Researcher: The target is a ferredoxin from Kibdelosporangium philippinense: MYWNPLPAIHELATGDCLKSDWPKRNWRNTPGPFYGAETDTCWTGRMSAPRHVMYDDDYGQEFIYRQPQNVEEVKQVLDAAWDDPWTGYAADGDNHWTPATVREWWADRRRLSEWATGLLSNWSISANEDEREAATGARDLLAYLDNGMAAYLRGYVFWLSEGREPVADDTLPEL

The starting design is a 73-residue minibinder: GLRSFPFRFAKSEEELEKQLEKQEEAIERVRKIVERYGGFDEEPLEAARNVTDYESMGEFMRLYRKWRKEHSR

Here is the predicted structure of the unmutated complex.
Amino acid sequence: MYWNPLPAIHELATGDCLKSDWPKRNWRNTPGPFYGAETDTCWTGRMSAPRHVMYDDDYGQEFIYRQPQNVEEVKQVLDAAWDDPWTGYAADGDNHWTPATVREWWADRRRLSEWATGLLSNWSISANEDEREAATGARDLLAYLDNGMAAYLRGYVFWLSEGREPVADDTLPEL
Amino acid sequence: GLRSFPFRFAKSEEELEKQLEKQEEAIERVRKIVERYGGFDEEPLEAARNVTDYESMGEFMRLYRKWRKEHSR
């Protein structure tokens, strides 16, 4: 069931670890409140949030492939944001996503899966230990794309449309 | 990597000014990282004190990551 992370984000996001930068968001971010934008990873984001943060192979930007679903997971993503000296994480995604743009992103998911498949192949056999560790994230991203992400996105679209969390008898929108 | 293209190759005075501001913010961010976690070994702490540019920030981040692995919590 969809859980609204905004209260936890507002409570726990201290200091200036987040900076709104919607135009610069990495295209790979899964829709939701958090996103990575102009980051420059030093392989630290996954140390804090290994089930939520992934790295790209262009310029080493960090992005969110799984949005946090409880307070502990919000803490992990905020720790990852704290470790980015470029302040490249943001949490204002709810101000920018719409049901239509979520559906457009989901419709383009093959591009993400093909990228992640290639990354997994290359990084699994890399001489670089940090790339080999991150290959486990590419595998988890692919697994999530196949099972769980659609259910999350249906809940997110409901949240964006209704401004409330769904309850058991609500019908979630189709993607 | 530590460097986003086109951070290195500013095309205008306006772009250069924005990049320098971002660098200054990032240097201040390193100090906040040190303050937040506390209890650093001397090596990453000294590297943090010496952060003045992109290269020295990269050295700090490498040592910080090494420290995190040794104190994995």
């Amino acid at each position: 069931m969809y859980w609204n992370p905004l209260p936890a984000i507002h409570e726990l996001a201290t200091g200036d670890c987040l900076k709104s930068d919607w135009p610069k968001r990495n295209w790979r971010n899964t829709p939701g409140p958090f996103y990575g934008a102009e980051t420059d990873t030093c392989w630290t984001g996954r140390m804090s949030a290994p089930r939520h943060v992934m790295y790209d192979d262009d310029y080493g930007q960090e992005f969110i492939y799984r949005q946090p679903q409880n307070v502990e997971e919000v803490k992990q993503v905020l720790d990852a944001a704290w470790d980015d000296p470029w302040t490249g994480y943001a949490a204002d995604g709810d101000n920018h996503w719409t049901p239509a743009t979520v559906r457009e992103w989901w419709a383009d998911r093959r591009r993400l899966s093909e990228w992640a498949t290639g990354l997994l192949s290359n990084w699994s056999i890399s001489a670089n230990e940090d790339e080999r560790e991150a290959a486990t994230g590419a595998r988890d991203l692919l697994a999530y794309l196949d099972n769980g992400m659609a259910a999350y996105l249906r809940g997110y679209v409901f949240w964006l449309s209704e401004g409330r969390e769904p309850v058991a008898d609500d019908t979630l929108p189709e993607l | 990597g530590l460097r986003s293209f086109p951070f290195r190759f500013a095309k205008s005075e306006e772009e250069l000014e924005k990049q320098l501001e971002k660098q200054e913010e990032a240097i201040e961010r390193v100090r906040k990282i040190v303050e937040r976690y506390g209890g650093f070994d001397e090596e990453p702490l000294e590297a943090a004190r010496n952060v003045t540019d992109y290269e020295s920030m990269g050295e700090f981040m490498r040592l910080y990551r090494k420290w995190r692995k040794e104190h994995s919590r």

How does it sit?

Modeller: Every structure and outcome here is a computed prediction, plausible but untested by experiment. The binder mainly uses its second and fourth helices. Its Ala26, Tyr54, Met57 and Met61 gather around the target's Pro85 and Trp86, while its Arg36, Arg65, Arg68 and Lys69 pair with the target's acidic Asp79, Asp83 and Asp130.

Researcher: That design is our first reference. One mutant has alanine in place of Gly1, which has no lasting contact, and serine in place of Val30, which grazes the target's Pro85. Does it bind more or less avidly?

Modeller: Less avidly, the model suggests, so the reference stays. Ala1 makes no lasting contact and Ser30 still grazes Pro85, leaving the drop unexplained by contacts.

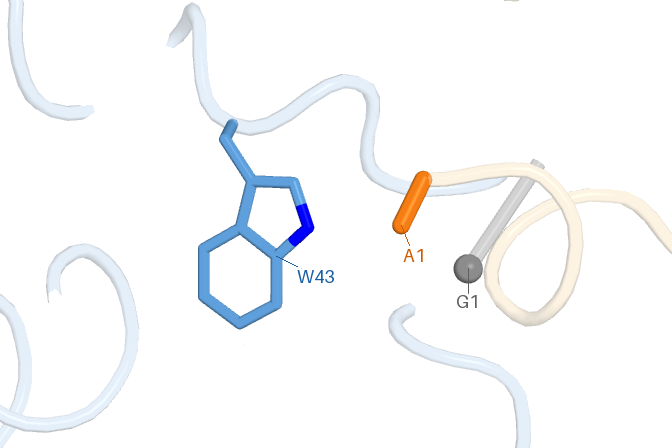
Alanine in place of Gly1 near target Trp43, with the old binder overlaid on the new pose; close-ups show old side chains gray, new ones orange and target residues blue. Dashes in these pictures mark polar contacts in a single prediction; some don't hold up in repeat predictions, and the text doesn't count them.

Researcher: Take asparagine in place of Ser4, which is off the interface, and isoleucine in place of Arg29, which hydrogen-bonds to the target's Asp16 backbone and lies against its Cys17 and Pro85. Does this strengthen or weaken the complex?

Modeller: Weakens it greatly, by prediction, and the binder cannot be placed reliably. Losing a polar anchor at 29 is a plausible cause, though the mutations aren't separated.

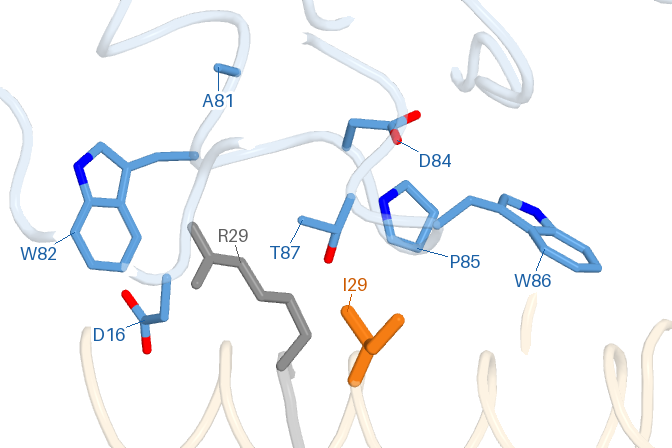
Isoleucine in place of Arg29, with target Asp16, Trp82 and Pro85.

Researcher: Rate tyrosine in place of Lys32 together with aspartate in place of Tyr54. The old residues rest on the target's Trp82 and Trp86, respectively.

Modeller: Harmful to predicted binding. Tyr32 keeps the Trp82 contact, but Asp54 hardly reaches Trp86. The binder's Met57 also leaves Trp86, and its Tyr37 loses a hydrogen bond to target Asp83. A small charged group probably covers tryptophan poorly.

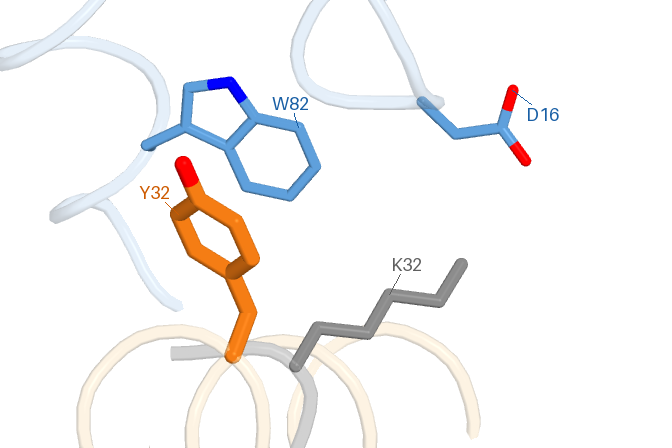
Tyrosine in place of Lys32, with target Asp16 and Trp82.

Researcher: Now leucine in place of Gln23, which skims the target's Trp86, and histidine in place of Arg29, the partner of its Asp16 backbone. True or false: this mutant binds less tightly than the reference.

Modeller: False; it is predicted to bind more tightly and becomes the reference. Leu23 settles against Trp86, although the binder's Lys22 and Met57 lose that contact. His29 hydrogen-bonds to the target's Trp82 backbone and nestles among its Trp82, Pro85 and Thr87. A compact polar ring may suit that niche, but leucine could share the credit.

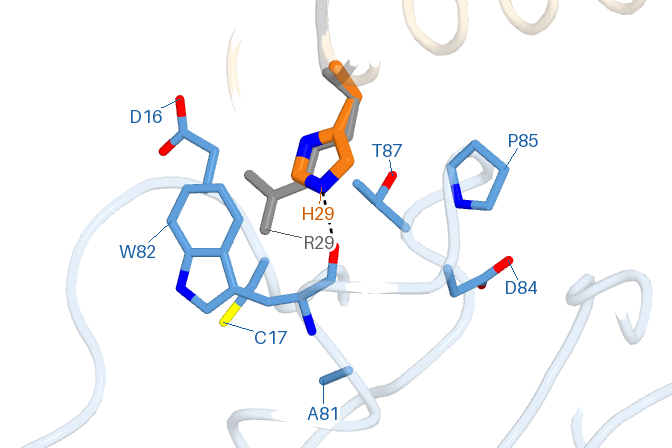
Histidine in place of Arg29, with target Trp82, Pro85 and Thr87.

Researcher: Try phenylalanine in place of both Leu2, which brushes the target's Asp40, Thr41 and Cys42, and His29, in that niche. More or less avid?

Modeller: Far less avid in the prediction, with no trustworthy placement. Phenylalanine's side chain cannot supply histidine's hydrogen bond, which may matter, but position 2 changes too.

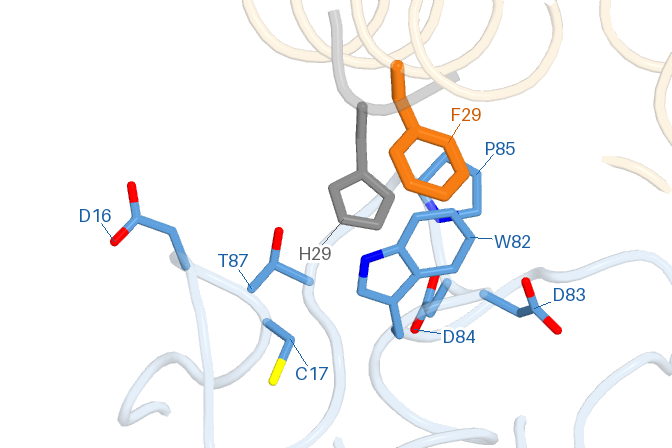
Phenylalanine in place of His29, with target Trp82, Pro85 and Thr87.

Researcher: What about lysine in place of Ala26, which sits against the target's Pro85 and Trp86, and tyrosine in place of His29, bonded to its Trp82 backbone? Stronger complex or weaker?

Modeller: Much weaker, as computed, and again the pose is uncertain. Both side chains grow, so crowding around Pro85 is a reasonable guess.

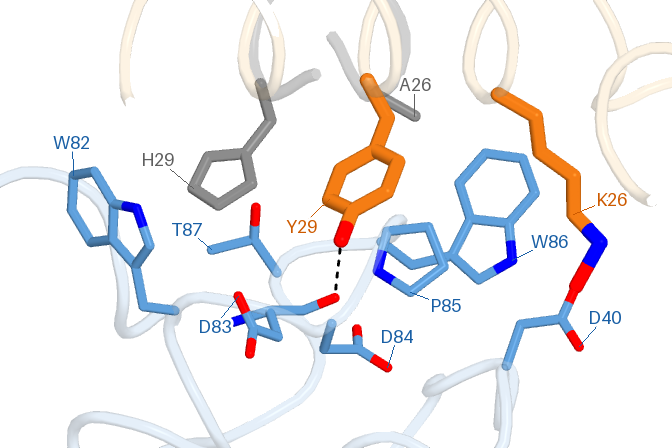
Tyrosine in place of His29 and lysine in place of Ala26, with target Trp82, Pro85 and Trp86.

Researcher: Rate glutamate in place of Phe5, which has no regular target partner, plus arginine in place of Tyr37, now only just reaching the target's Asp83.

Modeller: Most likely beneficial to modelled binding, and both are carried forward. Glu5 stays off the interface. Arg37 forms salt bridges with target Asp79 and Asp83, and the binder's Arg68 gains one with Asp79. A long, positive side chain seems well matched to these neighbouring carboxylates, though it isn't tested alone.

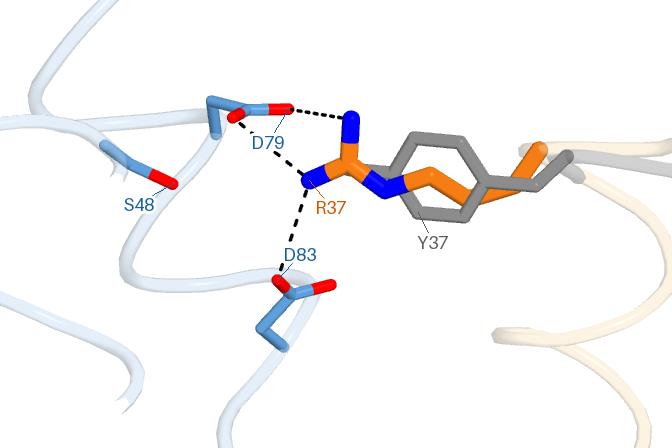
Arginine in place of Tyr37, with target Ser48, Asp79 and Asp83.

Researcher: Next comes tyrosine in place of both His29, in the target's Trp82 niche, and Arg37, which bridges its Asp79 and Asp83. True or false: binding is less tight than the reference's.

Modeller: True; it is expected to be far less tight. Tyr29 keeps the backbone hydrogen bond and adds contact with target Asp84. Tyr37 hydrogen-bonds to Asp83, but its salt bridges go, as does binder Arg68's to Asp79. Lost charge pairing probably contributes, and the larger ring at 29 may too.

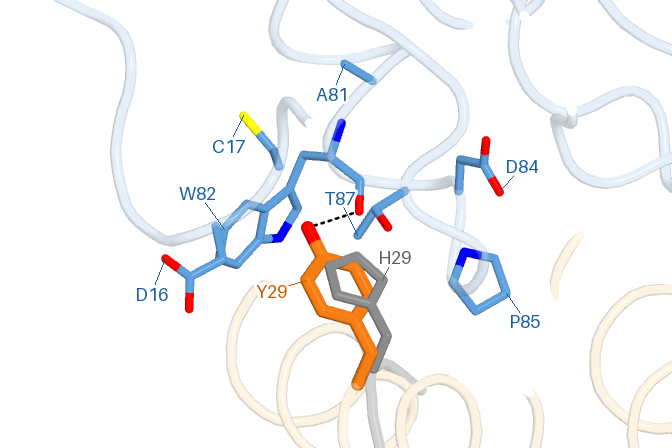
Tyrosine in place of His29, with target Trp82, Asp84, Pro85 and Thr87.

Researcher: With isoleucine in place of Leu2, currently without a stable contact, and glycine in place of Ala26, against the target's Pro85 and Trp86, is binding more or less avid?

Modeller: Apparently neither; predicted binding is about unchanged, so the reference stands. Ile2 meets target Cys42, Gly26 largely withdraws from its partners, and the binder's Met57 regains Trp86. Small gains and losses may cancel.

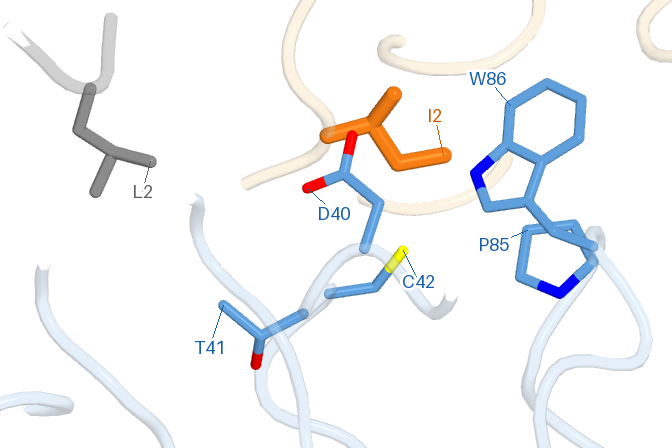
Isoleucine in place of Leu2, with target Asp40, Thr41 and Cys42 and the old binder overlaid on the new pose.

Researcher: Consider tryptophan in place of the unengaged Leu2, threonine in place of His29 in its niche, asparagine in place of Arg65 and alanine in place of Lys69. Arg65 bonds to the target's Cys42 backbone, lies along its Trp43, Thr44 and Met47, and pairs with its Asp130, which Lys69 grazes. Do they strengthen or weaken the complex?

Modeller: They weaken the modelled complex severely. Trp2 reaches Cys42, but Thr29 keeps only Pro85, Asn65 keeps only the backbone bond, and Ala69 just skims Met47. The shorter side chains probably surrender too much packing and polar contact.

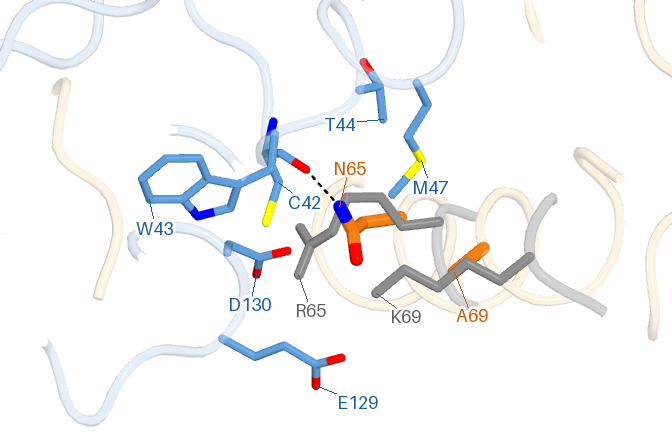
Asparagine in place of Arg65 and alanine in place of Lys69, with target Cys42, Met47 and Asp130.

Researcher: Rate methionine in place of the unengaged Leu2, with glutamate in place of His29, the partner of the target's Trp82 backbone.

Modeller: Neutral, the prediction says, and not kept. Glu29 retains target Pro85 and Thr87 but loses the hydrogen bond and approaches the like-charged Asp16. Binder Arg68 also loses Asp79. New packing may compensate: the binder's Met2, Ile33, Met57 and Met61 meet the target's Cys42, Pro85, Trp86 and Thr41, respectively.

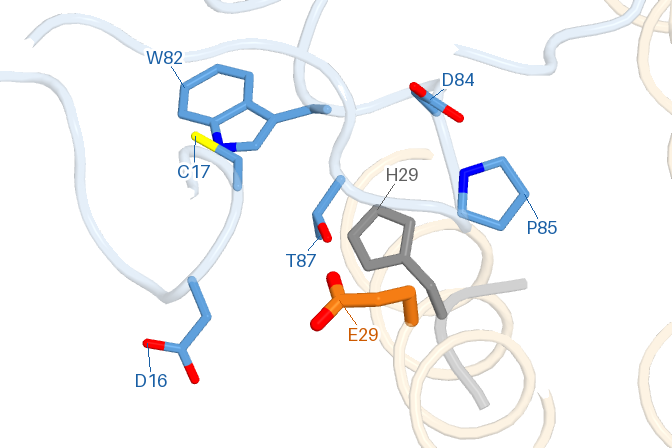
Glutamate in place of His29, with target Asp16, Pro85 and Thr87.

Researcher: Take histidine in place of Arg37, paired with the target's Asp79 and Asp83, and arginine in place of Tyr64, which rests on its Thr44 and hydrogen-bonds to Asp83. True or false: this binds less tightly.

Modeller: True, by a wide predicted margin. Arg64 gains a salt bridge to Asp83, but His37 scarcely reaches it. Positions 64 and 65 both lose Thr44, and binder Arg68 loses Asp79. Relocating the positive charge apparently cannot replace the original arrangement.

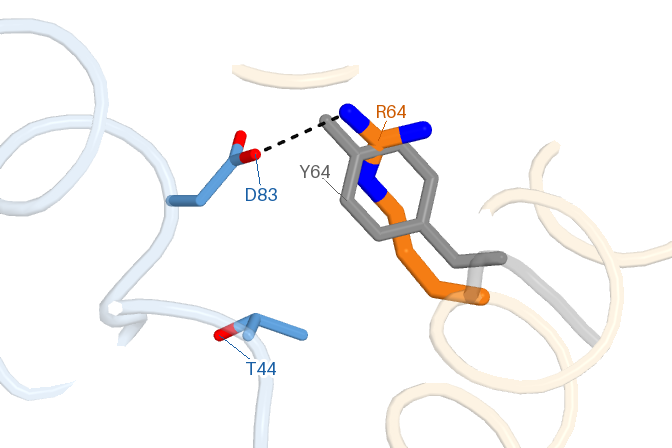
Arginine in place of Tyr64, with target Thr44 and Asp83.

Researcher: Suppose we have leucine in place of Glu25, which pairs with the target's Lys19, and methionine in place of Arg37, between its two aspartates. More or less avid?

Modeller: Less avid, according to the model. Neither new residue holds a target contact, and binder Arg68 again loses Asp79, although binder Ile33 gains Pro85. Hydrophobic side chains seem poor substitutes opposite these charges.

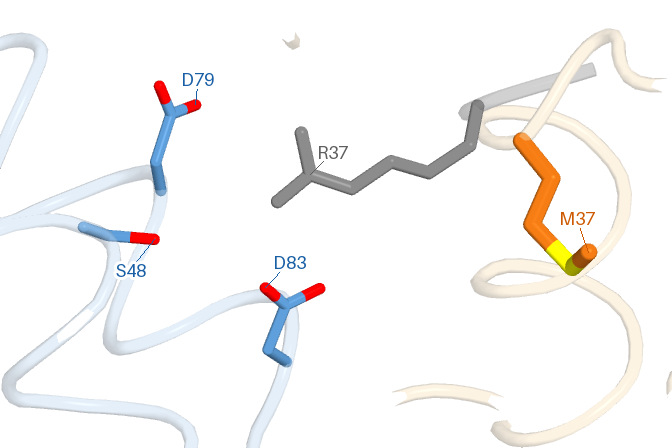
Methionine in place of Arg37, with target Asp79 and Asp83.

Researcher: Now tyrosine in place of Leu2, glutamine in place of Arg3, asparagine in place of Phe9 and isoleucine in place of Met57. Only Met57 has a steady partner, the target's Pro85. Is the complex strengthened or weakened?

Modeller: Strengthened in the prediction, making this the reference. Tyr2 hydrogen-bonds to target Glu38 and leans on Tyr59. Gln3 bonds to the Glu38 backbone and lies against target Asp40 and Trp86. Ile57 covers both Pro85 and Trp86, while Asn9 stays clear. Recruiting the first helix and filling in around Trp86 could both help.

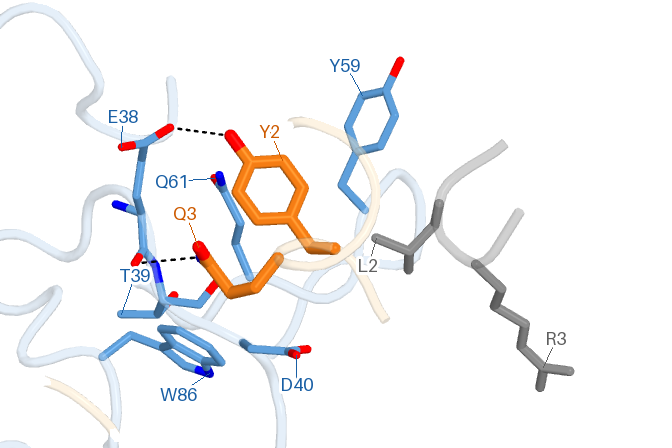
Glutamine in place of Arg3 and tyrosine in place of Leu2, with target Glu38, Asp40, Tyr59 and Trp86 and the old binder overlaid on the new pose.

Researcher: Rate histidine in place of Tyr54, which rests on the target's Trp86, with valine in place of Lys69, now paired with its Asp130.

Modeller: Probably neutral for computed binding, so the reference is unchanged. His54 preserves a ring against Trp86. Val69 gives up the salt bridge and only brushes target Met47, suggesting that this bridge is dispensable.

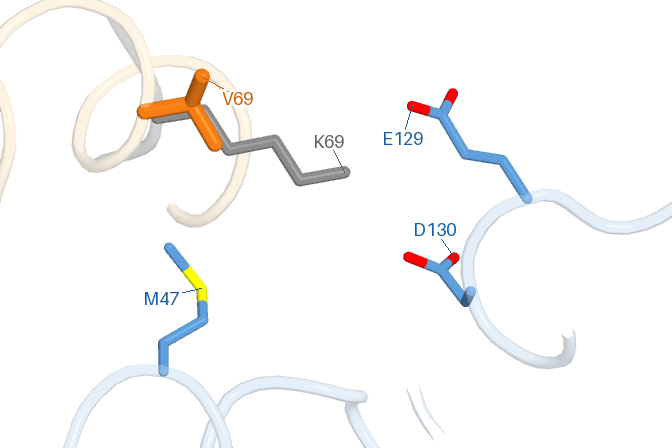
Valine in place of Lys69, with target Met47, Glu129 and Asp130.

Researcher: Try aspartate in place of Glu25, isoleucine in place of Ala26, serine in place of Arg37 and alanine in place of Tyr54. On the target, Glu25 pairs with Lys19, Arg37 with Asp79 and Asp83, and the others touch Trp86. True or false: binding is less tight.

Modeller: True; the model has it far less tight. Asp25 hardly reaches Lys19, and Ser37 and Ala54 lose their partners. Ile26 contacts Pro85 and Trp86, but binder Lys22 leaves target Glu38 and nears the like-charged Lys19, while His29 loses Pro85. Extra bulk at 26 may shift the helix, compounding the lost salt bridges.

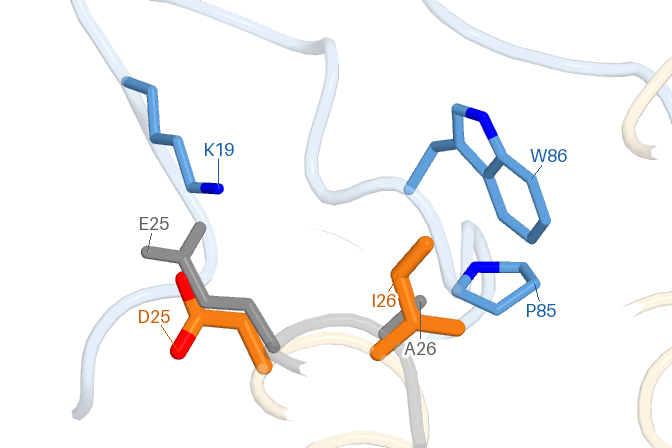
Isoleucine in place of Ala26 and aspartate in place of Glu25, with target Lys19, Pro85 and Trp86.

Researcher: Next, arginine in place of Glu5, methionine in place of Ala26, leucine in place of Arg36 and lysine in place of Tyr54. Glu5 is unengaged, Ala26 and Tyr54 touch the target's Trp86, and Arg36 bridges its Asp79 and Asp83 while lying on Trp82. More or less avid?

Modeller: Much less avid, as predicted. Arg5 gains a salt bridge with target Glu38, and Met26 contacts Pro85 and Trp86. However, Leu36 keeps only Trp82, and Lys54 and Ile57 largely leave Trp86. Binder Lys22 and His29 lose the same partners as before, again hinting at crowding from 26.

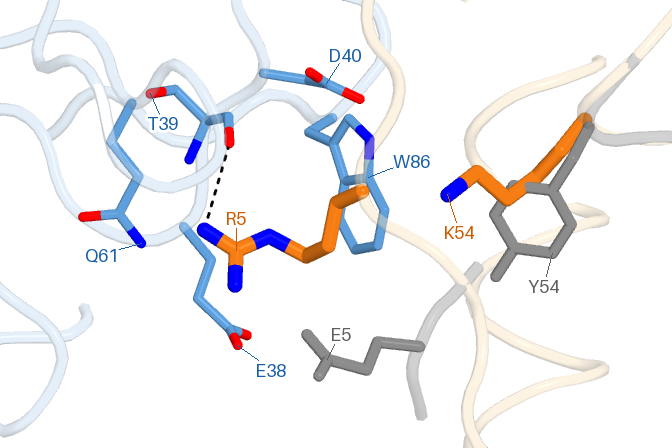
Arginine in place of Glu5 and lysine in place of Tyr54, with target Glu38, Asp40 and Trp86 and the old binder overlaid on the new pose.

Researcher: Consider proline in place of Tyr2, leucine in place of Gln3, arginine in place of His29 and lysine in place of Thr52. Tyr2 and Gln3 bond to the target's Glu38, His29 to its Trp82 backbone, and Thr52 has no contact. Does this strengthen or weaken the complex?

Modeller: It does neither, in the model. Pro2 and Leu3 lose the hydrogen bonds but touch target Asp40 and Trp86, and Lys52 stays clear. Arg29 bonds to the target's Gly15, Asp16 and Trp82 backbones, and binder Lys32 also bonds to Gly15, perhaps offsetting the losses.

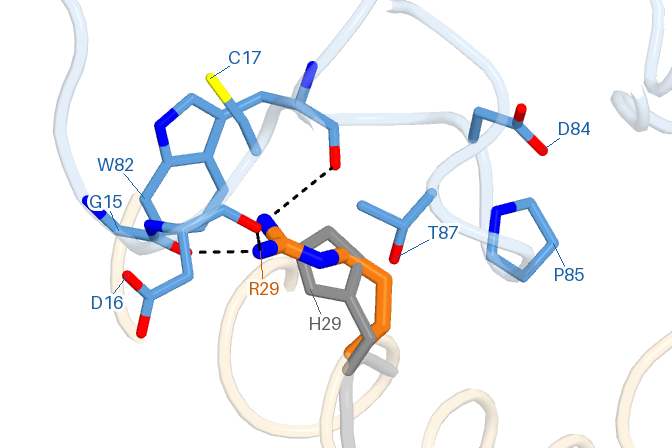
Arginine in place of His29, with target Gly15, Asp16 and Trp82.

Researcher: Which design comes out best overall?

Modeller: The reference carrying Tyr2, Gln3, Glu5, Asn9, Leu23, His29, Arg37 and Ile57. It is predicted to bind far better than the start, with a confidently modelled interface: GYQSEPFRNAKSEEELEKQLEKLEEAIEHVRKIVERRGGFDEEPLEAARNVTDYESIGEFMRLYRKWRKEHSR

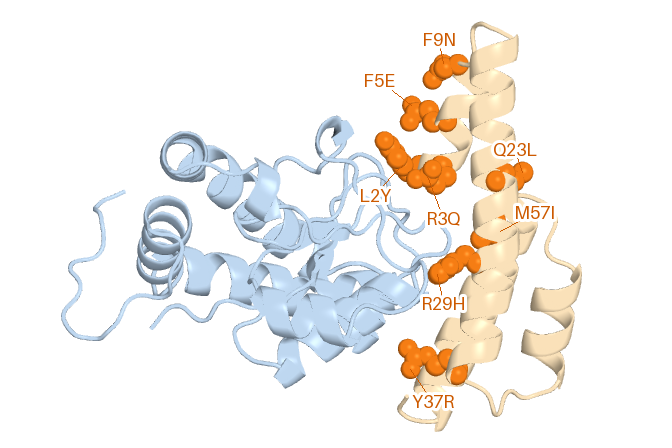
The whole final complex, with the target pale blue, the binder pale orange and side chains that differ from the start as orange spheres.

Researcher: What does this target want from a binder?

Modeller: The mutations come in groups, so individual preferences are inferences. The predictions favor arginines at binder positions 36, 37 and 68, facing the target's Asp79 and Asp83; every mutant replacing Arg37 fares worse. Around the target's Pro85 and Trp86, they favor a small residue at 26, a ring at 54 and hydrophobic side chains at 57 and 61. Binder position 29 suits histidine or arginine, bonding to target backbone, and glutamate can be tolerated.

Binder Tyr64 and Arg65 hold the target's Cys42 to Thr44 stretch, while Lys22 and Glu25 supply complementary charges. Hydrogen-bonding residues at 2 and 3 can add a grip on target Glu38, though they look replaceable, as does Lys69. The predictions discourage bulk at 26, phenylalanine, tyrosine or beta-branched residues at 29, losing the ring at 54, and removing positive charge opposite the target's Asp79 and Asp83.